# Reading a nanobody interface with a HicB-like antitoxin

The target is a HicB-like antitoxin domain-containing protein from the Parcubacteria group, possibly just one domain of it. The binder is a nanobody of 122 residues.

Target sequence: MLSFVKVLNYTVKVHTAEEGGFWAEVPALPGCFTQGETIEEIAAMAKEAIECYIASLAKDGIRAPVEKKLKKQRSFFMPVEVRIRQFA

Starting nanobody: QVQLQESGGGLVQAGGSLRLSCAASGRTSSTNIMGWFRQAPGKEREFVAAVNLYSGSTYNADSVKGRFTISRDNAKNTVSLQMNSLKPEDTAVYYCAANGFSGSRYWIFGYWGQGTQVTVSS

In silico complex, binder last:
Amino acid sequence: MLSFVKVLNYTVKVHTAEEGGFWAEVPALPGCFTQGETIEEIAAMAKEAIECYIASLAKDGIRAPVEKKLKKQRSFFMPVEVRIRQFA
Amino acid sequence: QVQLQESGGGLVQAGGSLRLSCAASGRTSSTNIMGWFRQAPGKEREFVAAVNLYSGSTYNADSVKGRFTISRDNAKNTVSLQMNSLKPEDTAVYYCAANGFSGSRYWIFGYWGQGTQVTVSS
Repeated sequence: MLSFVKVLNYTVKVHTAEEGGFWAEVPALPGCFTQGETIEEIAAMAKEAIECYIASLAKDGIRAPVEKKLKKQRSFFMPVEVRIRQFA
Repeated sequence: QVQLQESGGGLVQAGGSLRLSCAASGRTSSTNIMGWFRQAPGKEREFVAAVNLYSGSTYNADSVKGRFTISRDNAKNTVSLQMNSLKPEDTAVYYCAANGFSGSRYWIFGYWGQGTQVTVSS
């Protein structure tokens, strides 16, 4: 069976933390959360978390969700590219 | 398997307070974050607040900052959400949640309670 890399893009909603640093959520993937001291760490951790989330859905036979239009917020929005393996 | 049971929901007038509680059983050492989500009719489930069970760090959605306080009681395996200054837009089913997966700096909630209804009347 051949496999392919599929590229998906998800927006990460980044918040400032009261203790310093940042935390983030992924609106299209409820329950996927990260923290980091810098925006670069947030991006790296979000990518890893999204990959894990999507892999978990795939084990249950559920396709990766399609991101919907996001509402304006006080927090930052940051696009994150995720590469996943798919089998045809 | 982690099992979660919410309690404390109900009907309250705007400006009032409620305290939600979540009892957890079957926690392992890999269970390191618990929190609350809510879902209003016709809307998607949204994050409310979470607490790291080891560090005590808390995370709050912008819409509830200053009004809701999440706390933990590790001895009783419970997490509570004190909700003050309630508004009609806080009306929703509130779900307790715990991580199913985690890394050093990320969490994926994978265990969910049955939900408890909170209704805020004007």

The site spans a target strand carrying Phe33, Thr34 and Gln35, the nearby Trp23, and a helical face running from Glu41 to Tyr53. The nanobody's CDR3 lies along that strand, with Arg105, Trp107 and Phe109 making backbone hydrogen bonds to the target's Gln35, Phe33 and Gly31, respectively. Its Phe101, Tyr106 and Ile108 meet the helix, while Tyr59 in CDR2 rests on the target's Trp23.

Numbering is sequential along each chain rather than by an antibody scheme, and all mutations are in the nanobody. Every structure and outcome here is a computational prediction, not a laboratory measurement.

## Arg105Tyr + Tyr106Phe

What do these CDR3 mutations do to the starting design? Predicted binding is reduced. Tyr105 keeps the backbone bond to the target's Gln35 but loses arginine's salt bridge with Glu41. Phe106 preserves tyrosine's packing and adds the target's Cys52, so position 105 is the likelier cause. The starting design remains the running best.

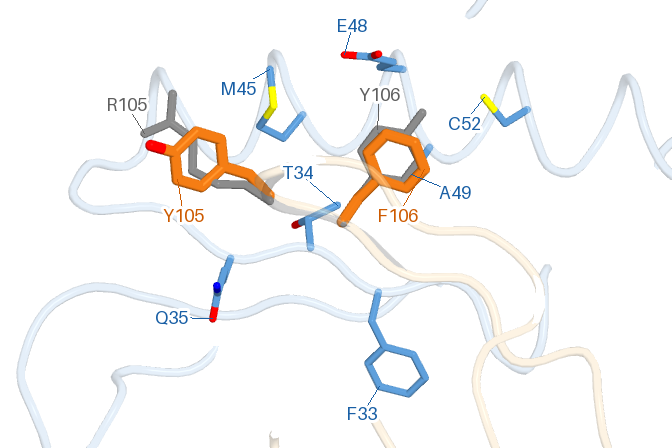
Arg105Tyr and Tyr106Phe near the target's Gln35, Met45 and Cys52, with old side chains gray, new ones orange and target residues blue. Each close-up shows one of several predicted models, with close polar atoms joined by dashes; a bond that most other predictions lack is treated as absent in the text.

## Tyr59Met + Tyr106Ile + Trp107Ser + Ile108Trp

How does the nanobody respond when rings are both removed and added? The predicted loss is large, and no reliable pose emerges. Aromatic side chains that covered the target's Trp23, Phe33 and helix disappear together, while position 108 grows much bulkier. Any of these could be responsible.

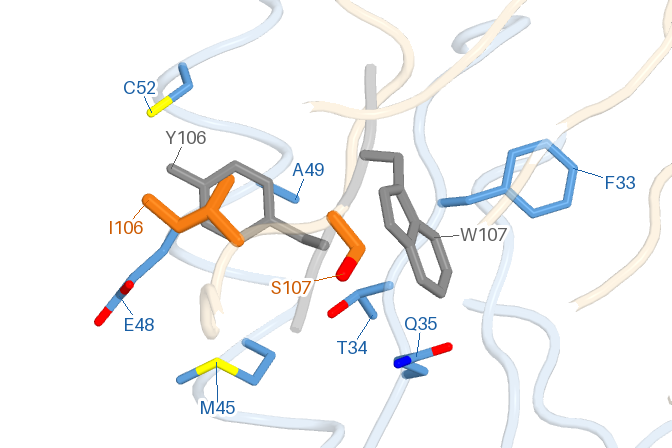
Tyr106Ile and Trp107Ser beside the target's Phe33, Thr34, Gln35 and Glu48.

## Gly103Arg + Arg105Lys

What comes of an extra positive charge in CDR3? Predicted binding is improved, and this design becomes the running best. Lys105 retains the salt bridge with the target's Glu41 and also packs against it, while the nanobody's Ser104 gains a backbone hydrogen bond to Gln35. Arg103 finds no lasting contact. The loop may sit better along the strand, but neither mutation can claim the credit alone.

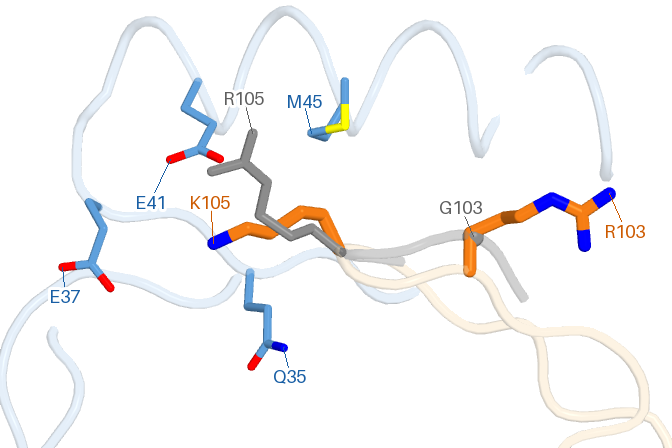
Gly103Arg and Arg105Lys with the target's Gln35, Glu37, Glu41 and Met45.

## Thr31Val + Arg103Leu + Lys105Arg + Tyr106Gly

Where does this mixture of CDR1 and CDR3 changes land? It is far inferior by the score. In the running best, Tyr106 lies against the target's Thr34, Glu48, Ala49 and Cys52 and hydrogen-bonds to Glu48; glycine merely grazes the strand. Leu103 reaches Ala49 and Cys52, and Arg105 adds a salt bridge with Glu37, but these apparently cannot replace the ring. Val31 stays off the target.

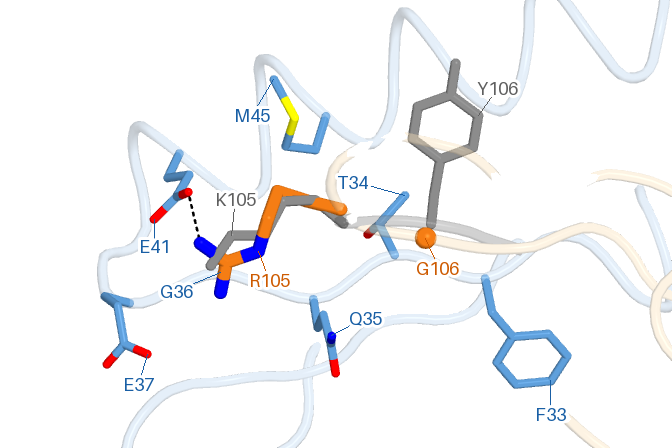
Lys105Arg and Tyr106Gly near the target's Thr34, Gln35, Glu37 and Glu41.

## Tyr59Val + Ser104Ala + Tyr106Leu + Phe109Leu

Can aliphatic side chains stand in for aromatic ones? Here predicted binding is sharply reduced. Val59 and Ala104 both lose hydrogen bonds to the target's Gln35. Leu106 meets Met45 but lets go of Thr34 and Cys52, whereas Leu109 keeps phenylalanine's partners. Being hydrophobic may not be enough without a ring's breadth.

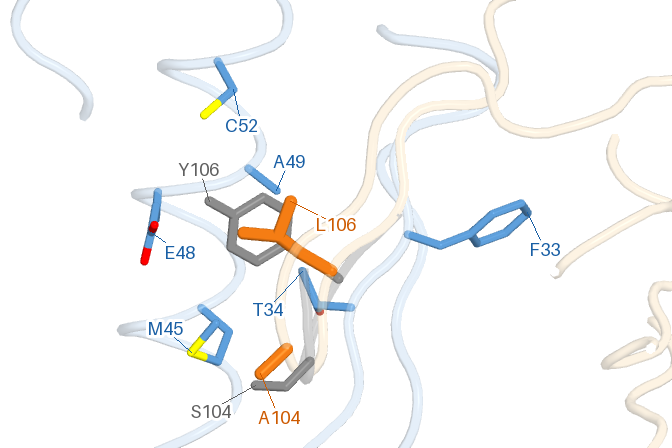
Ser104Ala and Tyr106Leu by the target's Thr34, Met45, Glu48 and Cys52.

## Ser55Thr + Ser57Arg + Lys105Arg + Phe109Tyr

What happens with arginines in both CDR2 and CDR3? The result is a predicted loss. Arg57 forms a salt bridge with the target's Glu19, which serine only brushed. Arg105 and Tyr109 keep their predecessors' contacts, and Thr55 makes no steady ones. The contacts do not explain the decline, but they show that an added salt bridge guarantees nothing.

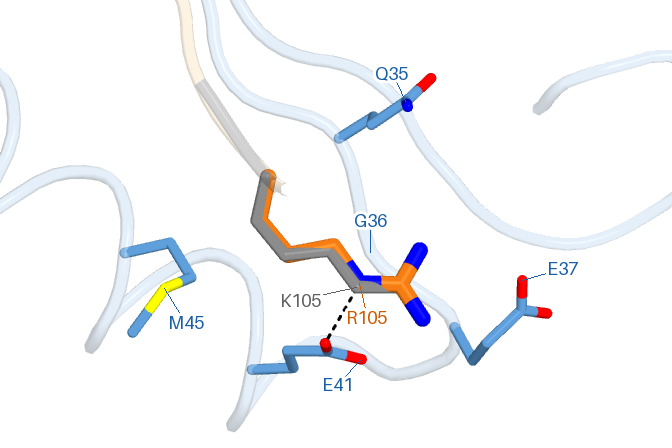
Lys105Arg among the target's Gln35, Glu37, Glu41 and Met45.

## Tyr59Val + Phe101Tyr

How does the design fare with a tyrosine removed from CDR2 and another added to CDR3? Predicted binding falls steeply. Val59 still touches the target's Trp23 but cannot hydrogen-bond to Gln35, and the nanobody's Ser104 loses its bond there too. Tyr101 stays on Cys52. The smaller surface offered to Trp23 is a plausible cause, though it is not isolated.

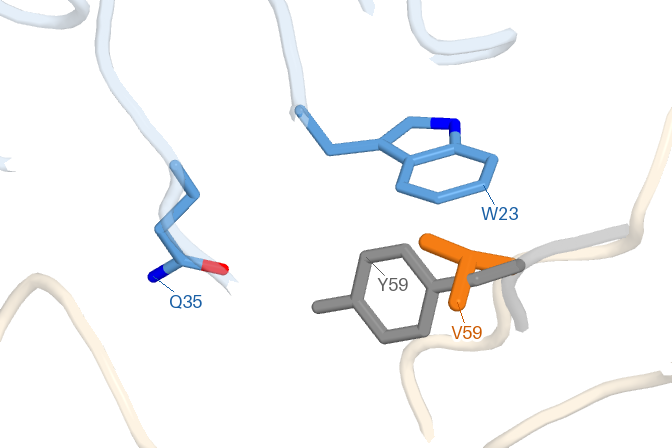
Tyr59Val next to the target's Trp23 and Gln35.

## Phe101Trp + Trp107Tyr

Are the CDR3 aromatics interchangeable? This pair brings a large predicted loss. Trp101 still meets the target's Cys52. Tyr107 keeps the backbone bond to Phe33 but lacks tryptophan's packing on Phe33 and Gln35, and Ser104 also releases Gln35. The broad indole may be needed to cover the strand.

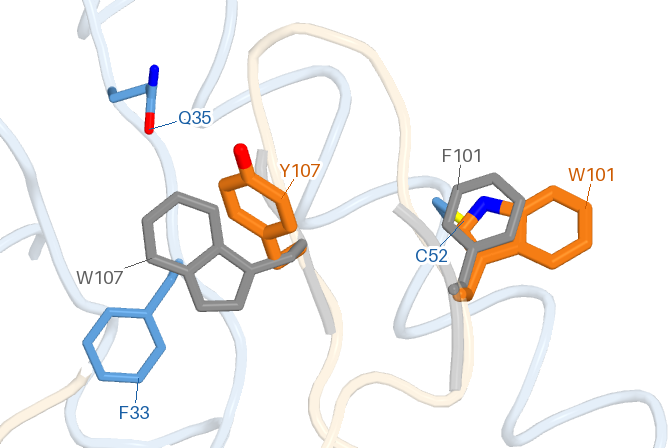
Phe101Trp and Trp107Tyr with the target's Phe33, Gln35 and Cys52.

## Phe101Trp + Ser104His + Trp107Tyr + Phe109Trp

What if larger residues at 104 and 109 join that pair? The design is far inferior to the running best by the score, and its placement is uncertain. Extra bulk where the nanobody meets the target's Gly31 and Gln35 could crowd the strand, but there are no dependable contacts to check this against.

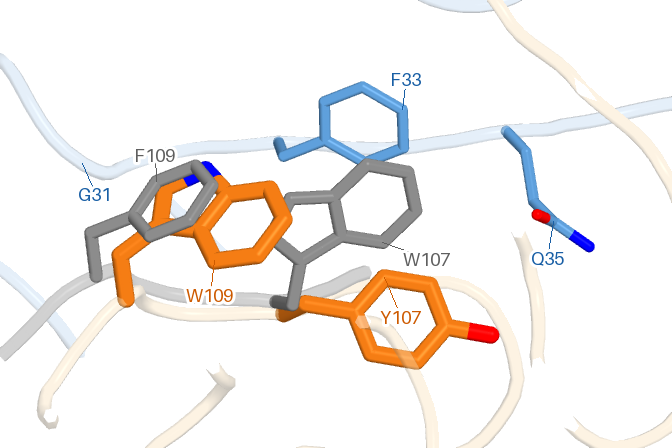
Trp107Tyr and Phe109Trp near the target's Gly31, Phe33 and Gln35.

## Ser57Asn + Tyr106Val + Ile108Leu + Phe109Ile

Do branched side chains suit this stretch of CDR3? Predicted binding is greatly reduced. Val106 holds only the target's Ala49, abandoning Thr34, Glu48 and Cys52. Leu108 and Ile109 keep the old partners, and Asn57 settles against Glu19. The underfilled space at 106 is the clearest suspect.

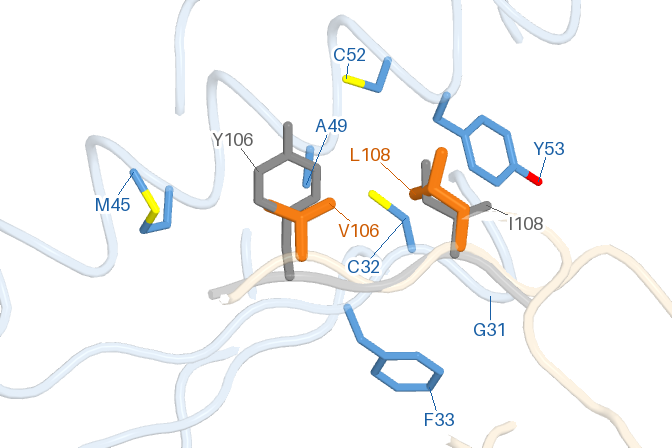
Tyr106Val and Ile108Leu beside the target's Cys32, Ala49, Cys52 and Tyr53.

## Tyr59Phe + Phe101Tyr + Ser104Tyr + Tyr106Trp

What follows when all the incoming residues are aromatic? Predicted binding is essentially unchanged, so the running best stays. Trp106 keeps tyrosine's contacts and adds the target's Met45. Phe59 stays on Trp23, Tyr101 leaves Cys52, and neither Phe59 nor Tyr104 hydrogen-bonds to Gln35. Those bonds seem dispensable here, although gains and losses may be cancelling.

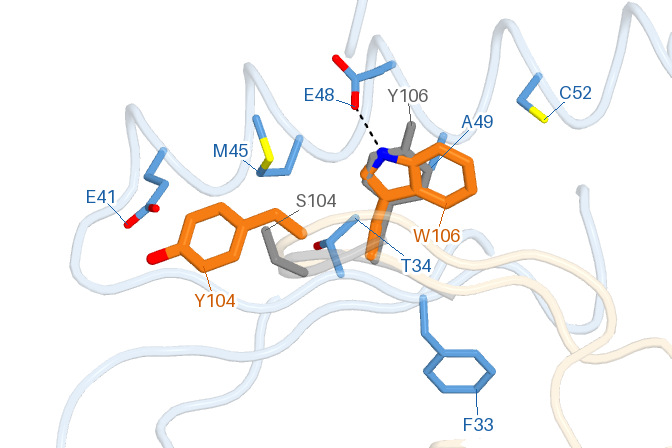
Ser104Tyr and Tyr106Trp near the target's Glu41, Met45, Glu48 and Cys52.

## Ser57Asn + Ser102Tyr + Ser104Gly + Tyr106Phe

How does replacing several serines and trimming a tyrosine turn out? It gives a predicted gain, and all these mutations enter the running best. Phe106 keeps the ring's packing without the hydrogen bond to the target's Glu48. Gly104 preserves the backbone bond to Gln35, Asn57 only skims Glu19, and Tyr102 has no stable partner. These contacts leave the gain unexplained; glycine might ease the loop's backbone geometry.

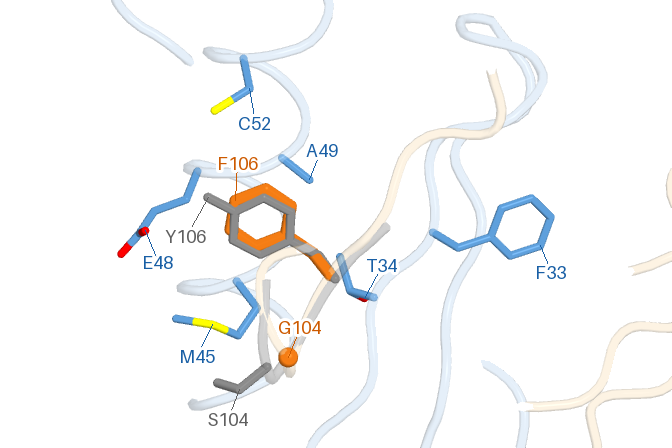
Ser104Gly and Tyr106Phe with the target's Thr34, Glu48, Ala49 and Cys52.

## Asn99Asp + Lys105Asn

Does making CDR3 less positive matter? Predicted binding holds about level, and neither mutation is carried forward. Asn105 keeps the backbone bond to the target's Gln35 and replaces the salt bridge to Glu41 with a hydrogen bond. Asp99 makes no steady contact. A polar partner for Glu41 may therefore suffice without a charge.

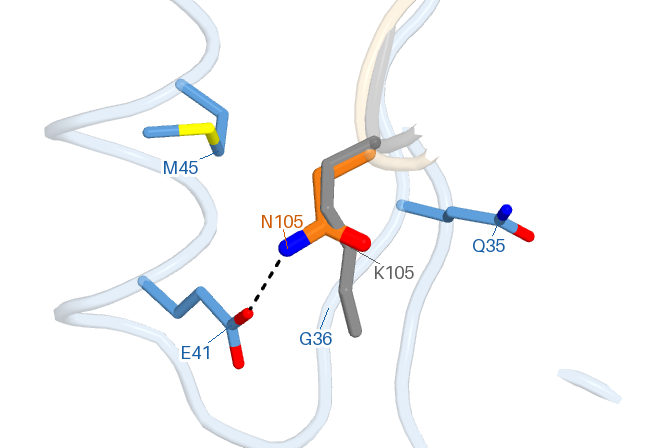
Lys105Asn near the target's Gln35, Glu41 and Met45.

## Asn57Leu + Tyr59Leu + Ile108Val + Phe109Tyr

What do leucines in CDR2 and modest changes in CDR3 add up to? They produce a large predicted loss. Leu57 leaves the target's Glu19, and Leu59 touches Trp23 without bonding to Gln35. The shorter Val108 keeps Tyr53 but loses Cys52, while Tyr109 holds its contacts. Thinner packing at 59 and 108 may both contribute.

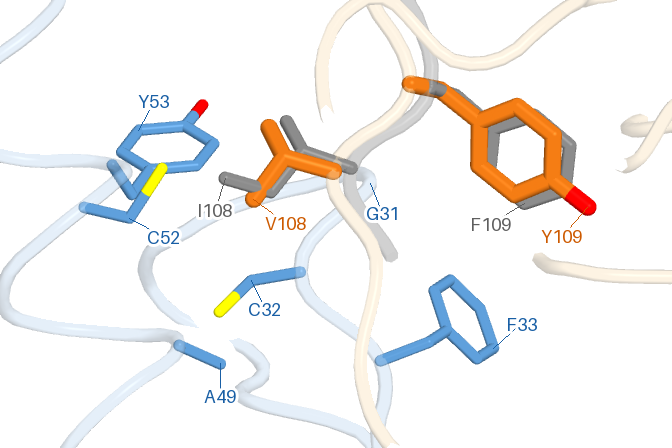
Ile108Val and Phe109Tyr by the target's Gly31, Phe33, Cys52 and Tyr53.

## Lys105Val + Ile108Glu

What is the effect of removing a charge at one position and adding one at another? Predicted binding drops a long way, with no trustworthy pose. Valine offers the target's Glu41 no polar partner, and glutamate puts a charge where isoleucine packed against Cys52 and Tyr53. Either mismatch could disrupt the interface.

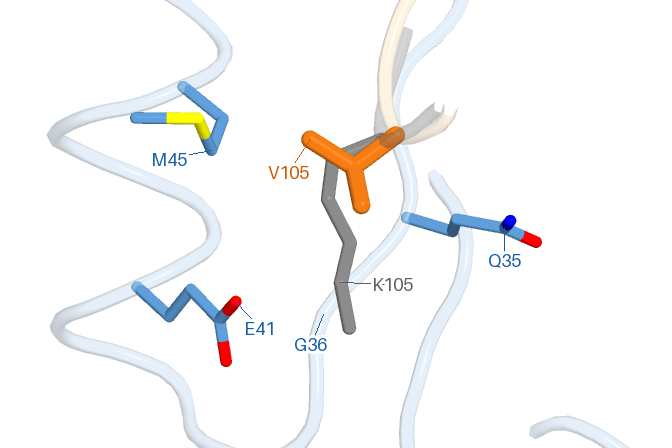
Lys105Val beside the target's Gln35, Glu41 and Met45.

## Tyr59His + Gly104Pro + Phe106Leu + Ile108Asn

How do a proline and a more polar surface fare? The design is much inferior by the score. His59 remains on the target's Trp23, but neither it nor Pro104 bonds to Gln35. Leu106 again loses Thr34 and Cys52. Asn108 hydrogen-bonds to the backbone of Ala49 yet leaves Cys52 and Tyr53, probably a poor exchange for nonpolar packing.

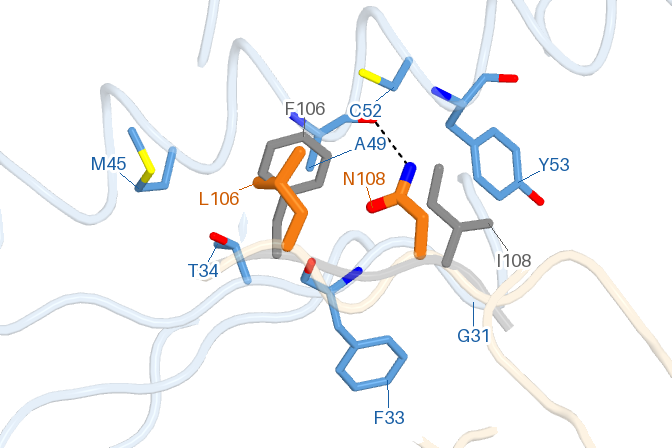
Phe106Leu and Ile108Asn near the target's Thr34, Ala49, Cys52 and Tyr53.

## Thr58Leu + Tyr59Phe + Phe101Leu + Phe106Gly

What results from a more hydrophobic CDR2 and smaller side chains in CDR3? Predicted binding is heavily reduced. Leu58 has no steady contact, and Phe59 keeps the target's Trp23 without the Gln35 bond. Leu101 hardly reaches Cys52, while Gly106 retains only glancing contacts. Since Phe59 appeared earlier without a net loss, the uncovered helix is the likelier problem.

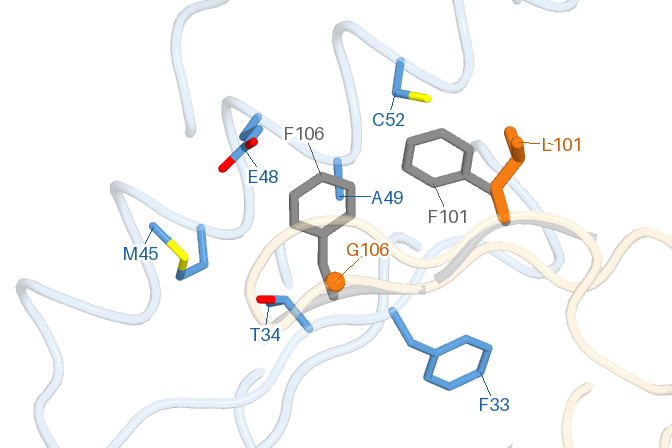
Phe101Leu and Phe106Gly with the target's Thr34, Glu48, Ala49 and Cys52.

## Asn57Arg + Tyr59Asp + Phe106Asp + Phe109Asp

Can charged residues serve at these positions? The predicted loss is severe, and the nanobody cannot be placed with confidence. Aspartates replace rings that packed on the target's Trp23, Phe33 and helix. Burying their charges would be costly, and Asp106 might also repel the target's Glu48.

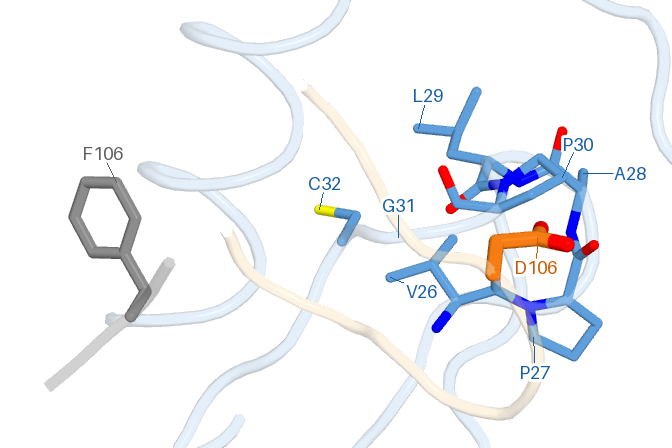
Phe106Asp, with the variant laid onto the earlier design's pose and the target's Val26 through Cys32 drawn.

## The overall best design

The overall best carries Ser57Asn + Ser102Tyr + Gly103Arg + Ser104Gly + Arg105Lys + Tyr106Phe. It is far superior to the start by the score, and its interface is predicted with confidence.

Final nanobody: QVQLQESGGGLVQAGGSLRLSCAASGRTSSTNIMGWFRQAPGKEREFVAAVNLYSGNTYNADSVKGRFTISRDNAKNTVSLQMNSLKPEDTAVYYCAANGFYRGKFWIFGYWGQGTQVTVSS

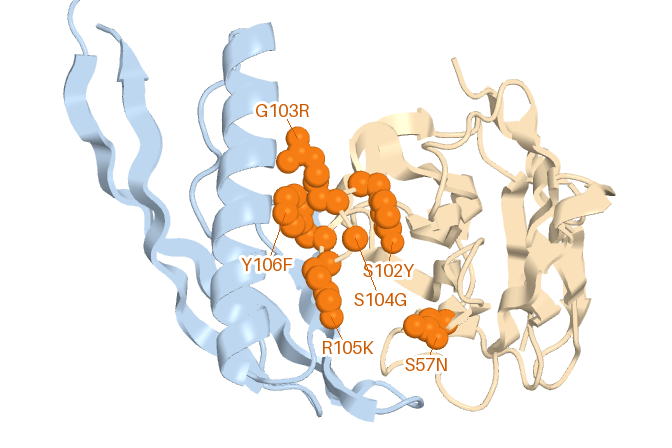
The whole final complex, with the target pale blue, the binder pale orange and side chains that differ from the start as orange spheres.

## What this target wants

The predictions favor a CDR3 that pairs with the target's backbone at Gly31, Phe33 and Gln35 while covering the neighbouring helix. Nanobody position 106 does best with an aromatic ring spanning the target's Thr34, Glu48, Ala49 and Cys52. Trp107 and Phe109 cover the strand, Ile108 fits against Cys52 and Tyr53, and Phe101 adds to the packing on Cys52. Position 105 suits a polar partner for Glu41, with lysine in the best design and asparagine about level. Glycine serves at 104.

Outside CDR3, the predictions favor tyrosine, or perhaps phenylalanine, at 59 against the target's Trp23. The framework, never mutated here, supplies Phe37 and Phe47 against Phe33, Glu44 against Lys68, and Asp62 against Arg74 and Ser75.

The changes to avoid are small or aliphatic residues at 59 and 106, a smaller side chain at 107, and polar or charged residues in the nonpolar patches at 108 and 109. Because the mutations always came in groups, these preferences are inferred from patterns across designs.